The target is a thioesterase domain-containing protein from Hyphomonadaceae. Its site pairs the face of a helix with the edge of a neighboring β-strand, and the binder is a nanobody.

Target sequence: MTATATLQADEKLALDLMAAIRTAAETLCVPSHVDLVSVTVDVSARIEDASKASFESRIDRRTRTILFAGGSATVNGTIVMTATAVYSIRPA

Starting nanobody: QVQLQESGGGLVQAGGSLRLSCAASGSISGIDLAGWYRQAPGKQREFVAISLPNIKTYAGSVKGRFTISRDNAKNTVYLQMNSLEPEDTAVYYCNVKIERQHYWGQGTQVTVSA

The predicted pose of the binder on its target:
Amino acid sequence: MTATATLQADEKLALDLMAAIRTAAETLCVPSHVDLVSVTVDVSARIEDASKASFESRIDRRTRTILFAGGSATVNGTIVMTATAVYSIRPA
Amino acid sequence: QVQLQESGGGLVQAGGSLRLSCAASGSISGIDLAGWYRQAPGKQREFVAISLPNIKTYAGSVKGRFTISRDNAKNTVYLQMNSLEPEDTAVYYCNVKIERQHYWGQGTQVTVSA
Repeated sequence: MTATATLQADEKLALDLMAAIRTAAETLCVPSHVDLVSVTVDVSARIEDASKASFESRIDRRTRTILFAGGSATVNGTIVMTATAVYSIRPA
Repeated sequence: QVQLQESGGGLVQAGGSLRLSCAASGSISGIDLAGWYRQAPGKQREFVAISLPNIKTYAGSVKGRFTISRDNAKNTVYLQMNSLEPEDTAVYYCNVKIERQHYWGQGTQVTVSA
């Protein structure tokens, strides 16, 4: 069974936010890589158009083996989604 | 080759603001990644902020007080620093990635007095 091509706006935004946070985490951990351990997403406002979002993140903590990050998506000046993510740090 | 020129550092009282600039010149096809790092005396250089195409990322200690931005037409990267604290005292370095190479500025001193 093939995956459906239709995602709701909140689901698409969650994937986009996760990808953006991971890109930041990978960038900061070079030459190491990161592997996702967990993510929690909270929707805090109605999302009509995911394509208008901007993203920010914060690195909360980094040890030798674990990176903790937070992030948010903003549409029209309002935070509509937040996420927390944990990555394991894998040596290159 | 690419040269970076940092400016905007100085002495400021706690609670004050500064805006750092980092102008890139030379053969510049575009800035893929822009960032700011800082190093206080006796400490290792630490991440402050980076700007990627889709996301801006901050160290937890500066989130909400510092804002990274850039003006691509001028090939210039900025760090707006508000609500400065003595613990922000450090040499601030800009870092940019252009065509898979990283370039570093020489640093600008920021000193925050009580």

All structures and outcomes here are computed, and none has been tested experimentally. Numbering runs sequentially along each chain, without an antibody scheme.

In the starting model, the backbones of binder K56, Y58 and G60, in and just after CDR2, hydrogen-bond to the target strand at F55, S57 and I59. Binder I50 and L52 lie against the helix, while F47, I55 and T57 reach both helix and strand. Binder K63, in the framework, forms a salt bridge with target E56. Every swap is in the binder, and each mutant is compared with the parent sequence, the best design so far.

The first mutant, L33Q with L52T, is predicted to weaken binding greatly. Binder L52 rests on target T23, A24 and T27, while CDR1 residue L33 grazes T27. The mutant cannot be placed reliably, perhaps because polar side chains cover this helix less well than leucines.

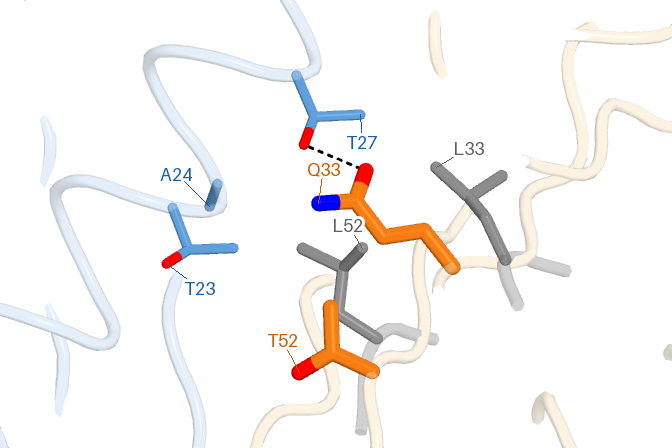
L52T and L33Q near target T23, A24 and T27, with old side chains gray, new ones orange and target residues blue. These views use one predicted model apiece and draw its polar contacts as dashes; the description keeps to bonds found in a majority of the models.

L52M with Y58Q is computed to be highly unfavorable. Methionine keeps the helix contact nonpolar but changes its shape, and glutamine removes a ring from the strand-pairing segment. With no dependable complex to inspect, neither swap can be singled out.

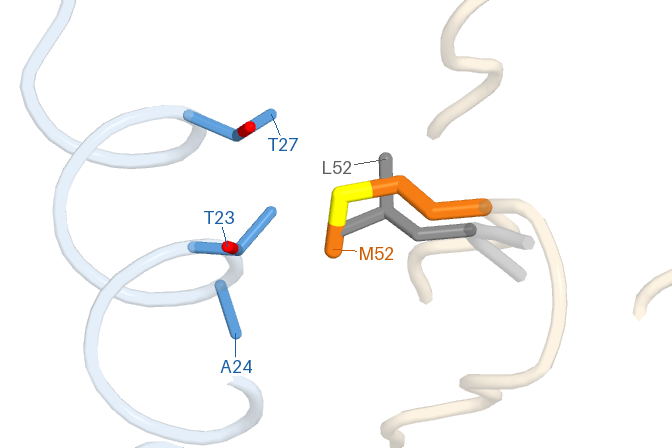
L52M beside target T23, A24 and T27.

With I55V and Y58F, the modelled interaction gets much weaker. Binder I55 sits between target A20 and I21 on the helix and F55, E56 and S57 on the strand. Valine may underfill that space, though the mutant's placement is uncertain and Y58F also removes a hydroxyl.

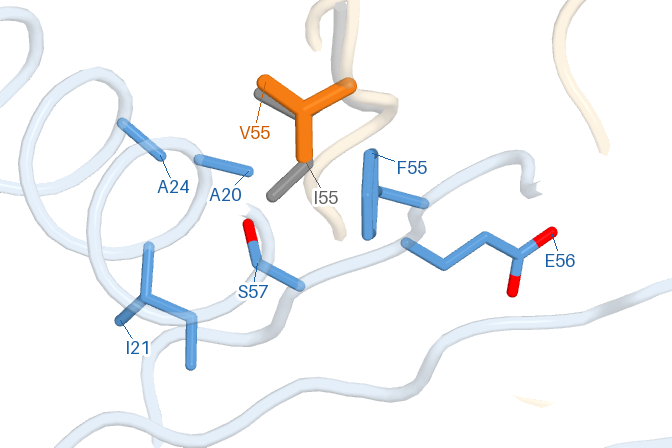
I55V among target A20, I21, F55, E56 and S57.

L52Q with T57D is predicted to be strongly deleterious. Binder T57 nestles against target A24 and I59 and hydrogen-bonds to target S57. Aspartate would bring charge into this partly nonpolar spot as glutamine makes the helix contact polar, and either could explain why no clear binding mode emerges.

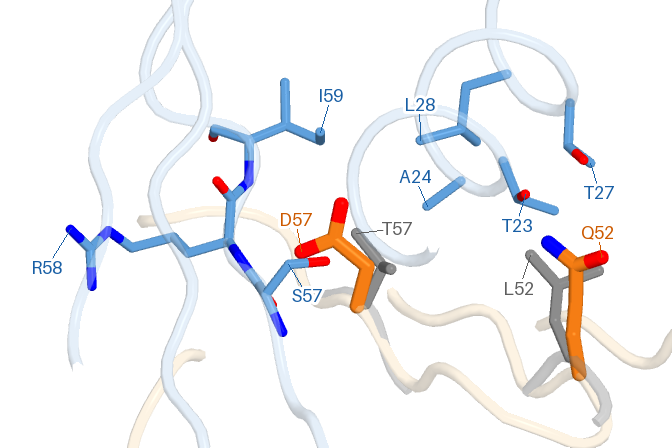
T57D and L52Q overlaid on the parent pose, near target A24, T27, S57 and I59.

Pairing L33D with Y58K is predicted to diminish binding sharply. Charges replace a leucine near target T27 and a tyrosine whose backbone pairs with target S57 and I59. Lysine could make the same backbone bonds, so the contacts do not readily explain the loss.

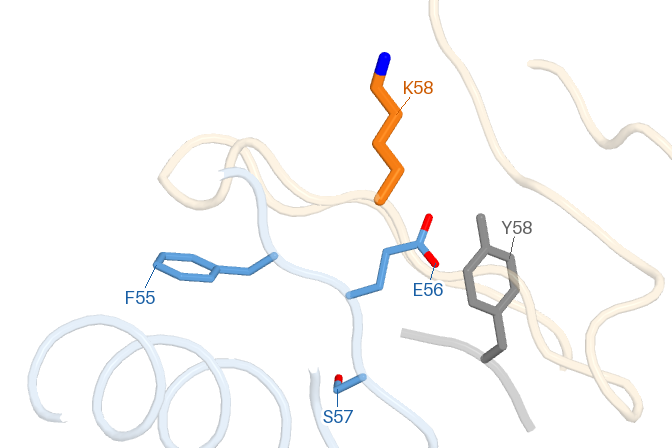
Y58K overlaid on the parent pose, beside target F55, E56 and S57.

Y58R with A59V is computed to be very unfavorable. Binder A59 only brushes target R58 and I59. A long cation next to a branched valine might disturb the backbone pairing, but there is no trustworthy pose to confirm this.

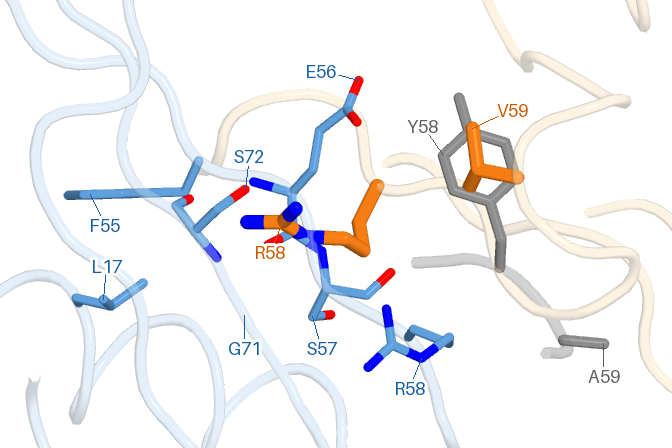
Y58R and A59V overlaid on the parent pose, near target F55 through R58.

The mutant carrying N54D and T57I is predicted to weaken binding severely. Binder N54 makes only glancing contact with target F55. Isoleucine keeps the branching of binder T57 but adds bulk and lacks its hydroxyl, which may cost the hydrogen bond to target S57.

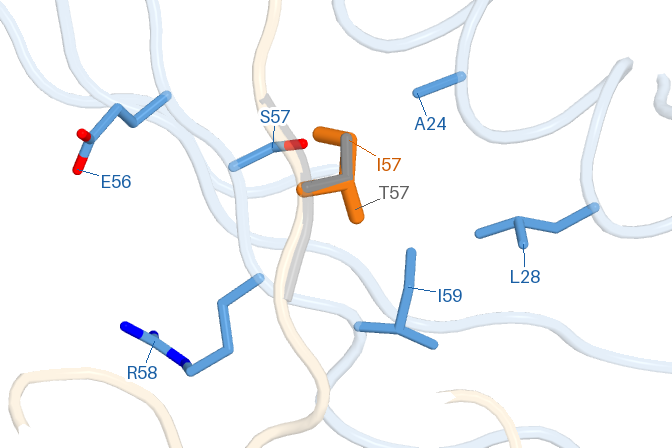
T57I overlaid on the parent pose, among target A24, L28, S57 and I59.

The modelled interaction gets far weaker with I50T and L52R. Binder I50 leans on target L28, along the same helix that binder L52 covers. Making one polar and the other charged plausibly spoils this nonpolar patch, and the nanobody finds no convincing position.

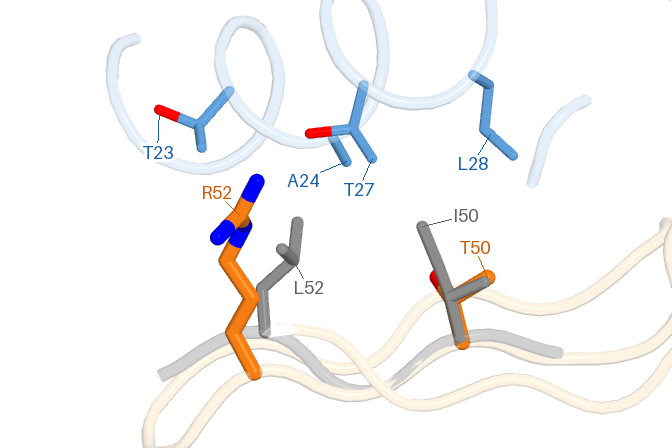
L52R and I50T overlaid on the parent pose, against target T23, A24, T27 and L28.

T57R with Y58F is predicted to be highly deleterious. Arginine is probably too large for the space threonine occupies between target A24 and the strand. That remains an inference, since the mutant has no reliable pose and carries a second swap.

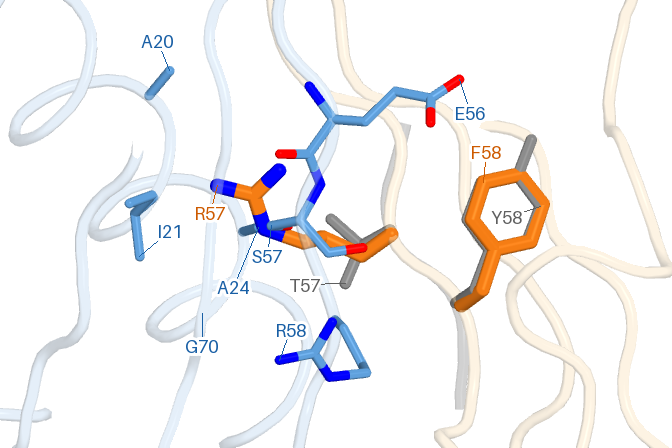
T57R and Y58F overlaid on the parent pose, near target A20, I21, A24 and S57.

L33V with R100G is predicted to strengthen binding. Binder V33 settles against target T27, which leucine only grazed, so the shorter, branched side chain may fit the helix better. Position 100, in CDR3, has no lasting target contact before or after, though an indirect contribution is possible. Both swaps enter the parent sequence.

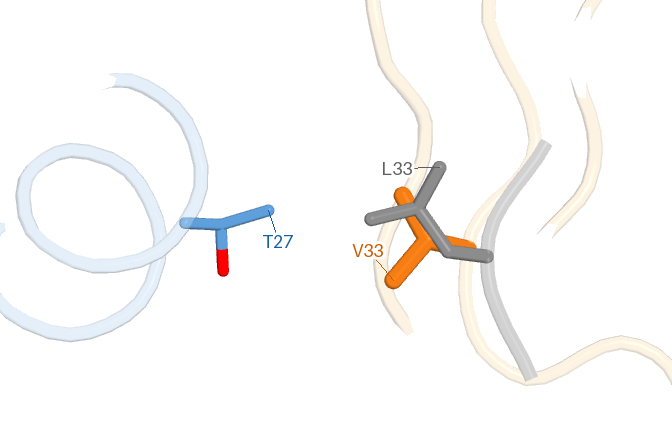
L33V beside target T27.

L52D with N54V is computed to be strongly unfavorable. Aspartate would put a carboxylate where leucine covers target T23, A24 and T27, probably at a steep cost in lost hydration. Valine replaces a polar residue that skims target A20 and F55, and may share responsibility.

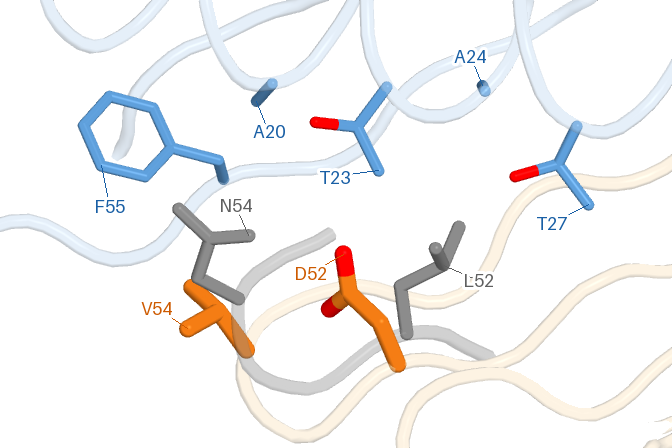
L52D and N54V near target A20, T23, A24, T27 and F55.

Combining I50L and A59Y is predicted to diminish binding, though less drastically. Binder L50 still meets target T27 and L28, and Y59 only brushes target I59. Nearby, binder T57 gains a hydrogen bond to the backbone of target S57 but loses its packing against target I59, suggesting a shift that costs more than it returns.

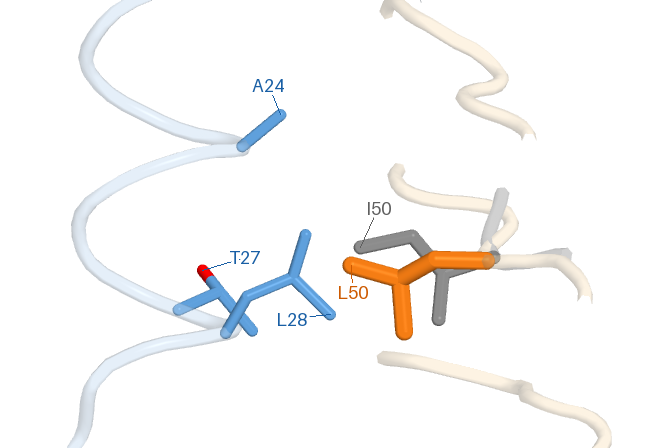
I50L beside target A24, T27 and L28.

With T57D and Y58V, the modelled interaction becomes much weaker. Aspartate again brings charge toward target A24 and I59, and valine removes the neighboring ring. This second loss of a clear pose with T57D casts suspicion on it, although it is not tested alone.

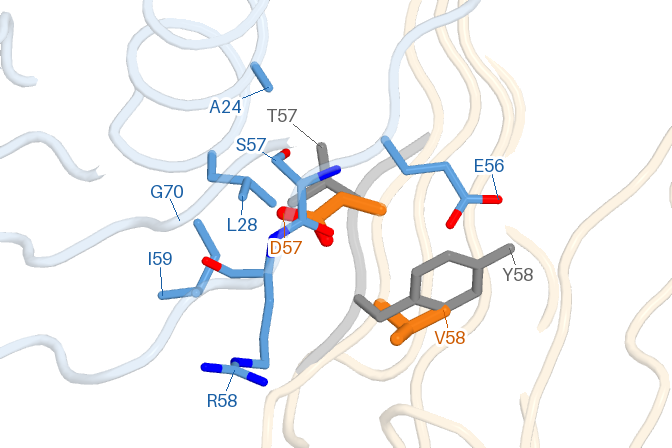
T57D and Y58V overlaid on the parent pose, near target A24, L28, S57 and I59.

I50N with T57Y is predicted to be severely deleterious. Asparagine offers a polar amide to target L28, while tyrosine needs much more room than threonine beside target A24. Poorer nonpolar contact and crowding are both plausible causes.

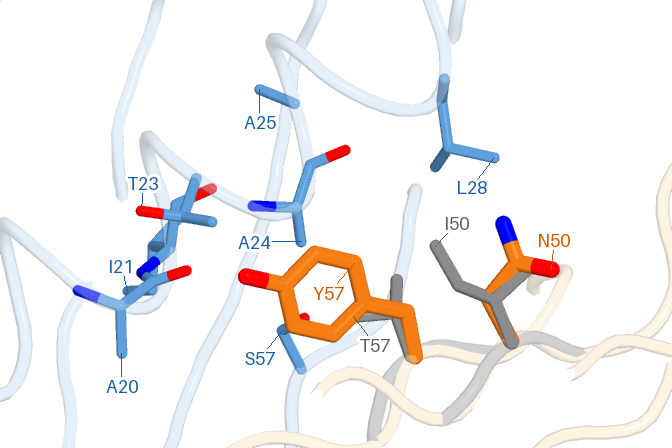
T57Y and I50N overlaid on the parent pose, near target I21, A24, L28 and S57.

I55S with T57N is predicted to weaken binding greatly. Serine gives up most of the carbon surface that meets target A20, I21 and F55, and asparagine changes the shape and hydrogen bonding beside target S57. Altering both helix-to-strand contacts may be why no stable arrangement is found.

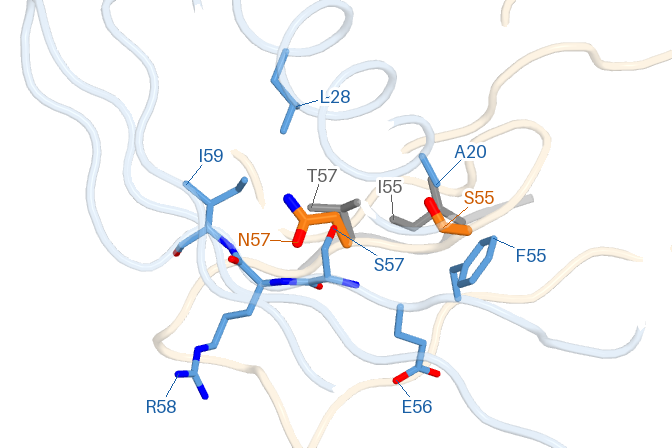
I55S and T57N overlaid on the parent pose, near target A20, F55, S57 and I59.

Y58F with A59D is computed to be favorable. Binder F58 keeps the backbone bonds to target S57 and I59, and D59 only grazes target I59, so the contacts do not explain the gain. Phenylalanine is evidently acceptable here, hinting that I55V and T57R drove the earlier losses involving Y58F. The parent sequence takes on both Y58F and A59D.

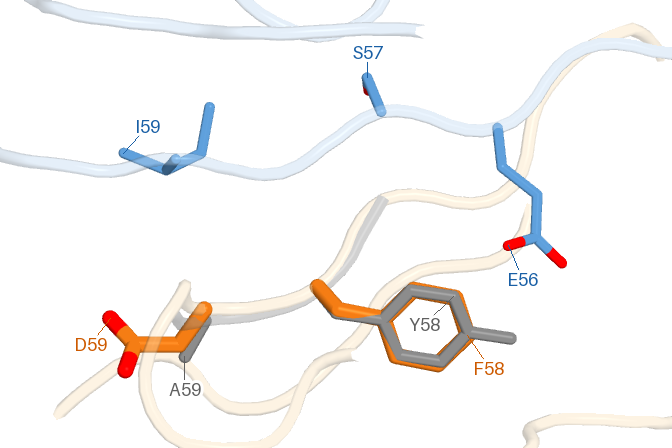
Y58F and A59D beside target E56, S57 and I59.

I50M with I55R is predicted to diminish binding steeply. Arginine would push a long, charged side chain toward target A20, I21 and F55, a likely mismatch. Methionine also gives up the branched shape that meets target T27 and L28.

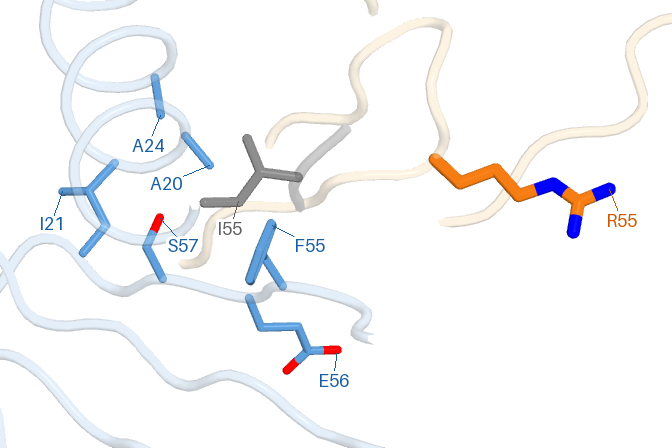
I55R overlaid on the parent pose, among target A20, I21, F55 and S57.

For I50V with T57I, the modelled interaction gets far weaker. Valine shortens the reach toward target T27 and L28, and isoleucine again removes the hydroxyl beside target S57. The complex becomes ill-defined, suggesting that nonpolar character alone is not enough.

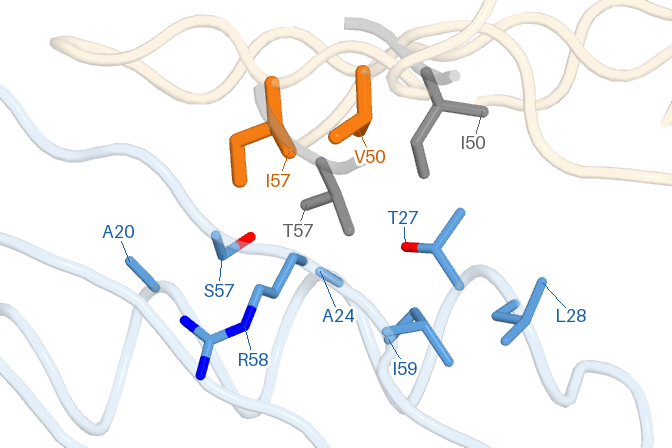
T57I and I50V near target A24, T27, L28, S57 and I59.

N54G with K56R is computed to be highly unfavorable. Binder N54 lightly touches target A20 and F55, and K56 bonds to target S57 through its backbone, as arginine also could. The contacts offer no clear reason, though glycine might loosen the CDR2 turn.

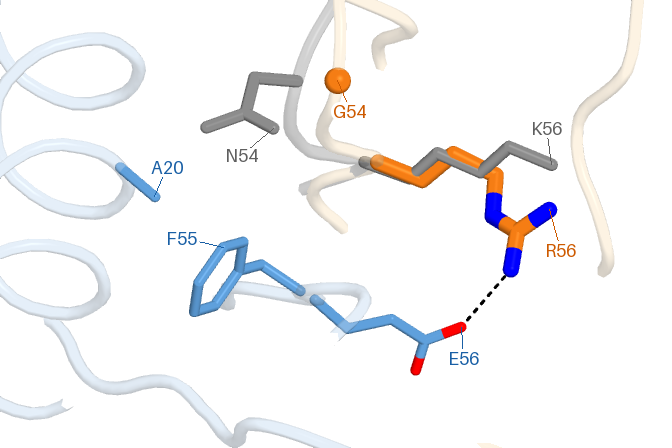
K56R and N54G near target A20, F55 and E56.

The best design carries L33V, Y58F, A59D and R100G. Together these swaps are predicted to boost binding greatly over the start, with moderate confidence in the modelled interface.

Final nanobody: QVQLQESGGGLVQAGGSLRLSCAASGSISGIDVAGWYRQAPGKQREFVAISLPNIKTFDGSVKGRFTISRDNAKNTVYLQMNSLEPEDTAVYYCNVKIEGQHYWGQGTQVTVSA

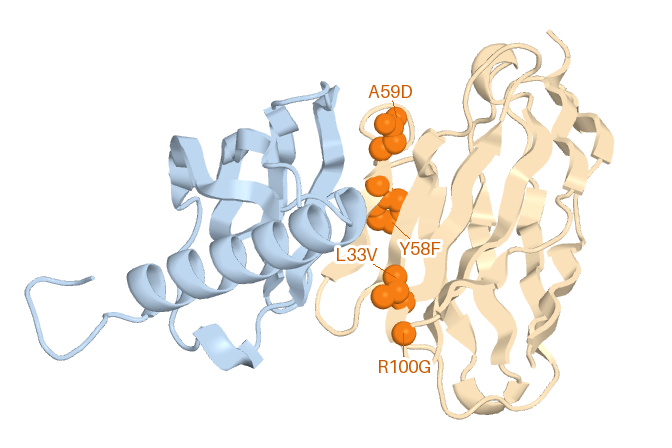
The final complex, with the target pale blue, the binder pale orange and the changed side chains as orange spheres.

The predictions favor a binder that pairs with the target strand while covering the adjacent helix. Binder positions 56, 58 and 60 supply backbone bonds to target S57 and I59, and binder K63 offers a positive charge to target E56. The side chains carrying the interface are mostly nonpolar: binder F47 against target L28 and I59, binder V33, I50 and L52 along the helix, and binder I55 between helix and strand. Binder position 57 appears to need threonine's small size and hydroxyl, and the favored designs keep an aromatic ring at 58.

The predictions argue against polar or charged swaps at binder positions 50, 52 and 55, and against bulk or charge at 57. Even mutants with conservative swaps at these sites fare worse, as do all those altering N54 or K56, although paired swaps leave each individual preference an inference. The computed gains come from keeping this core intact and changing the residues around it.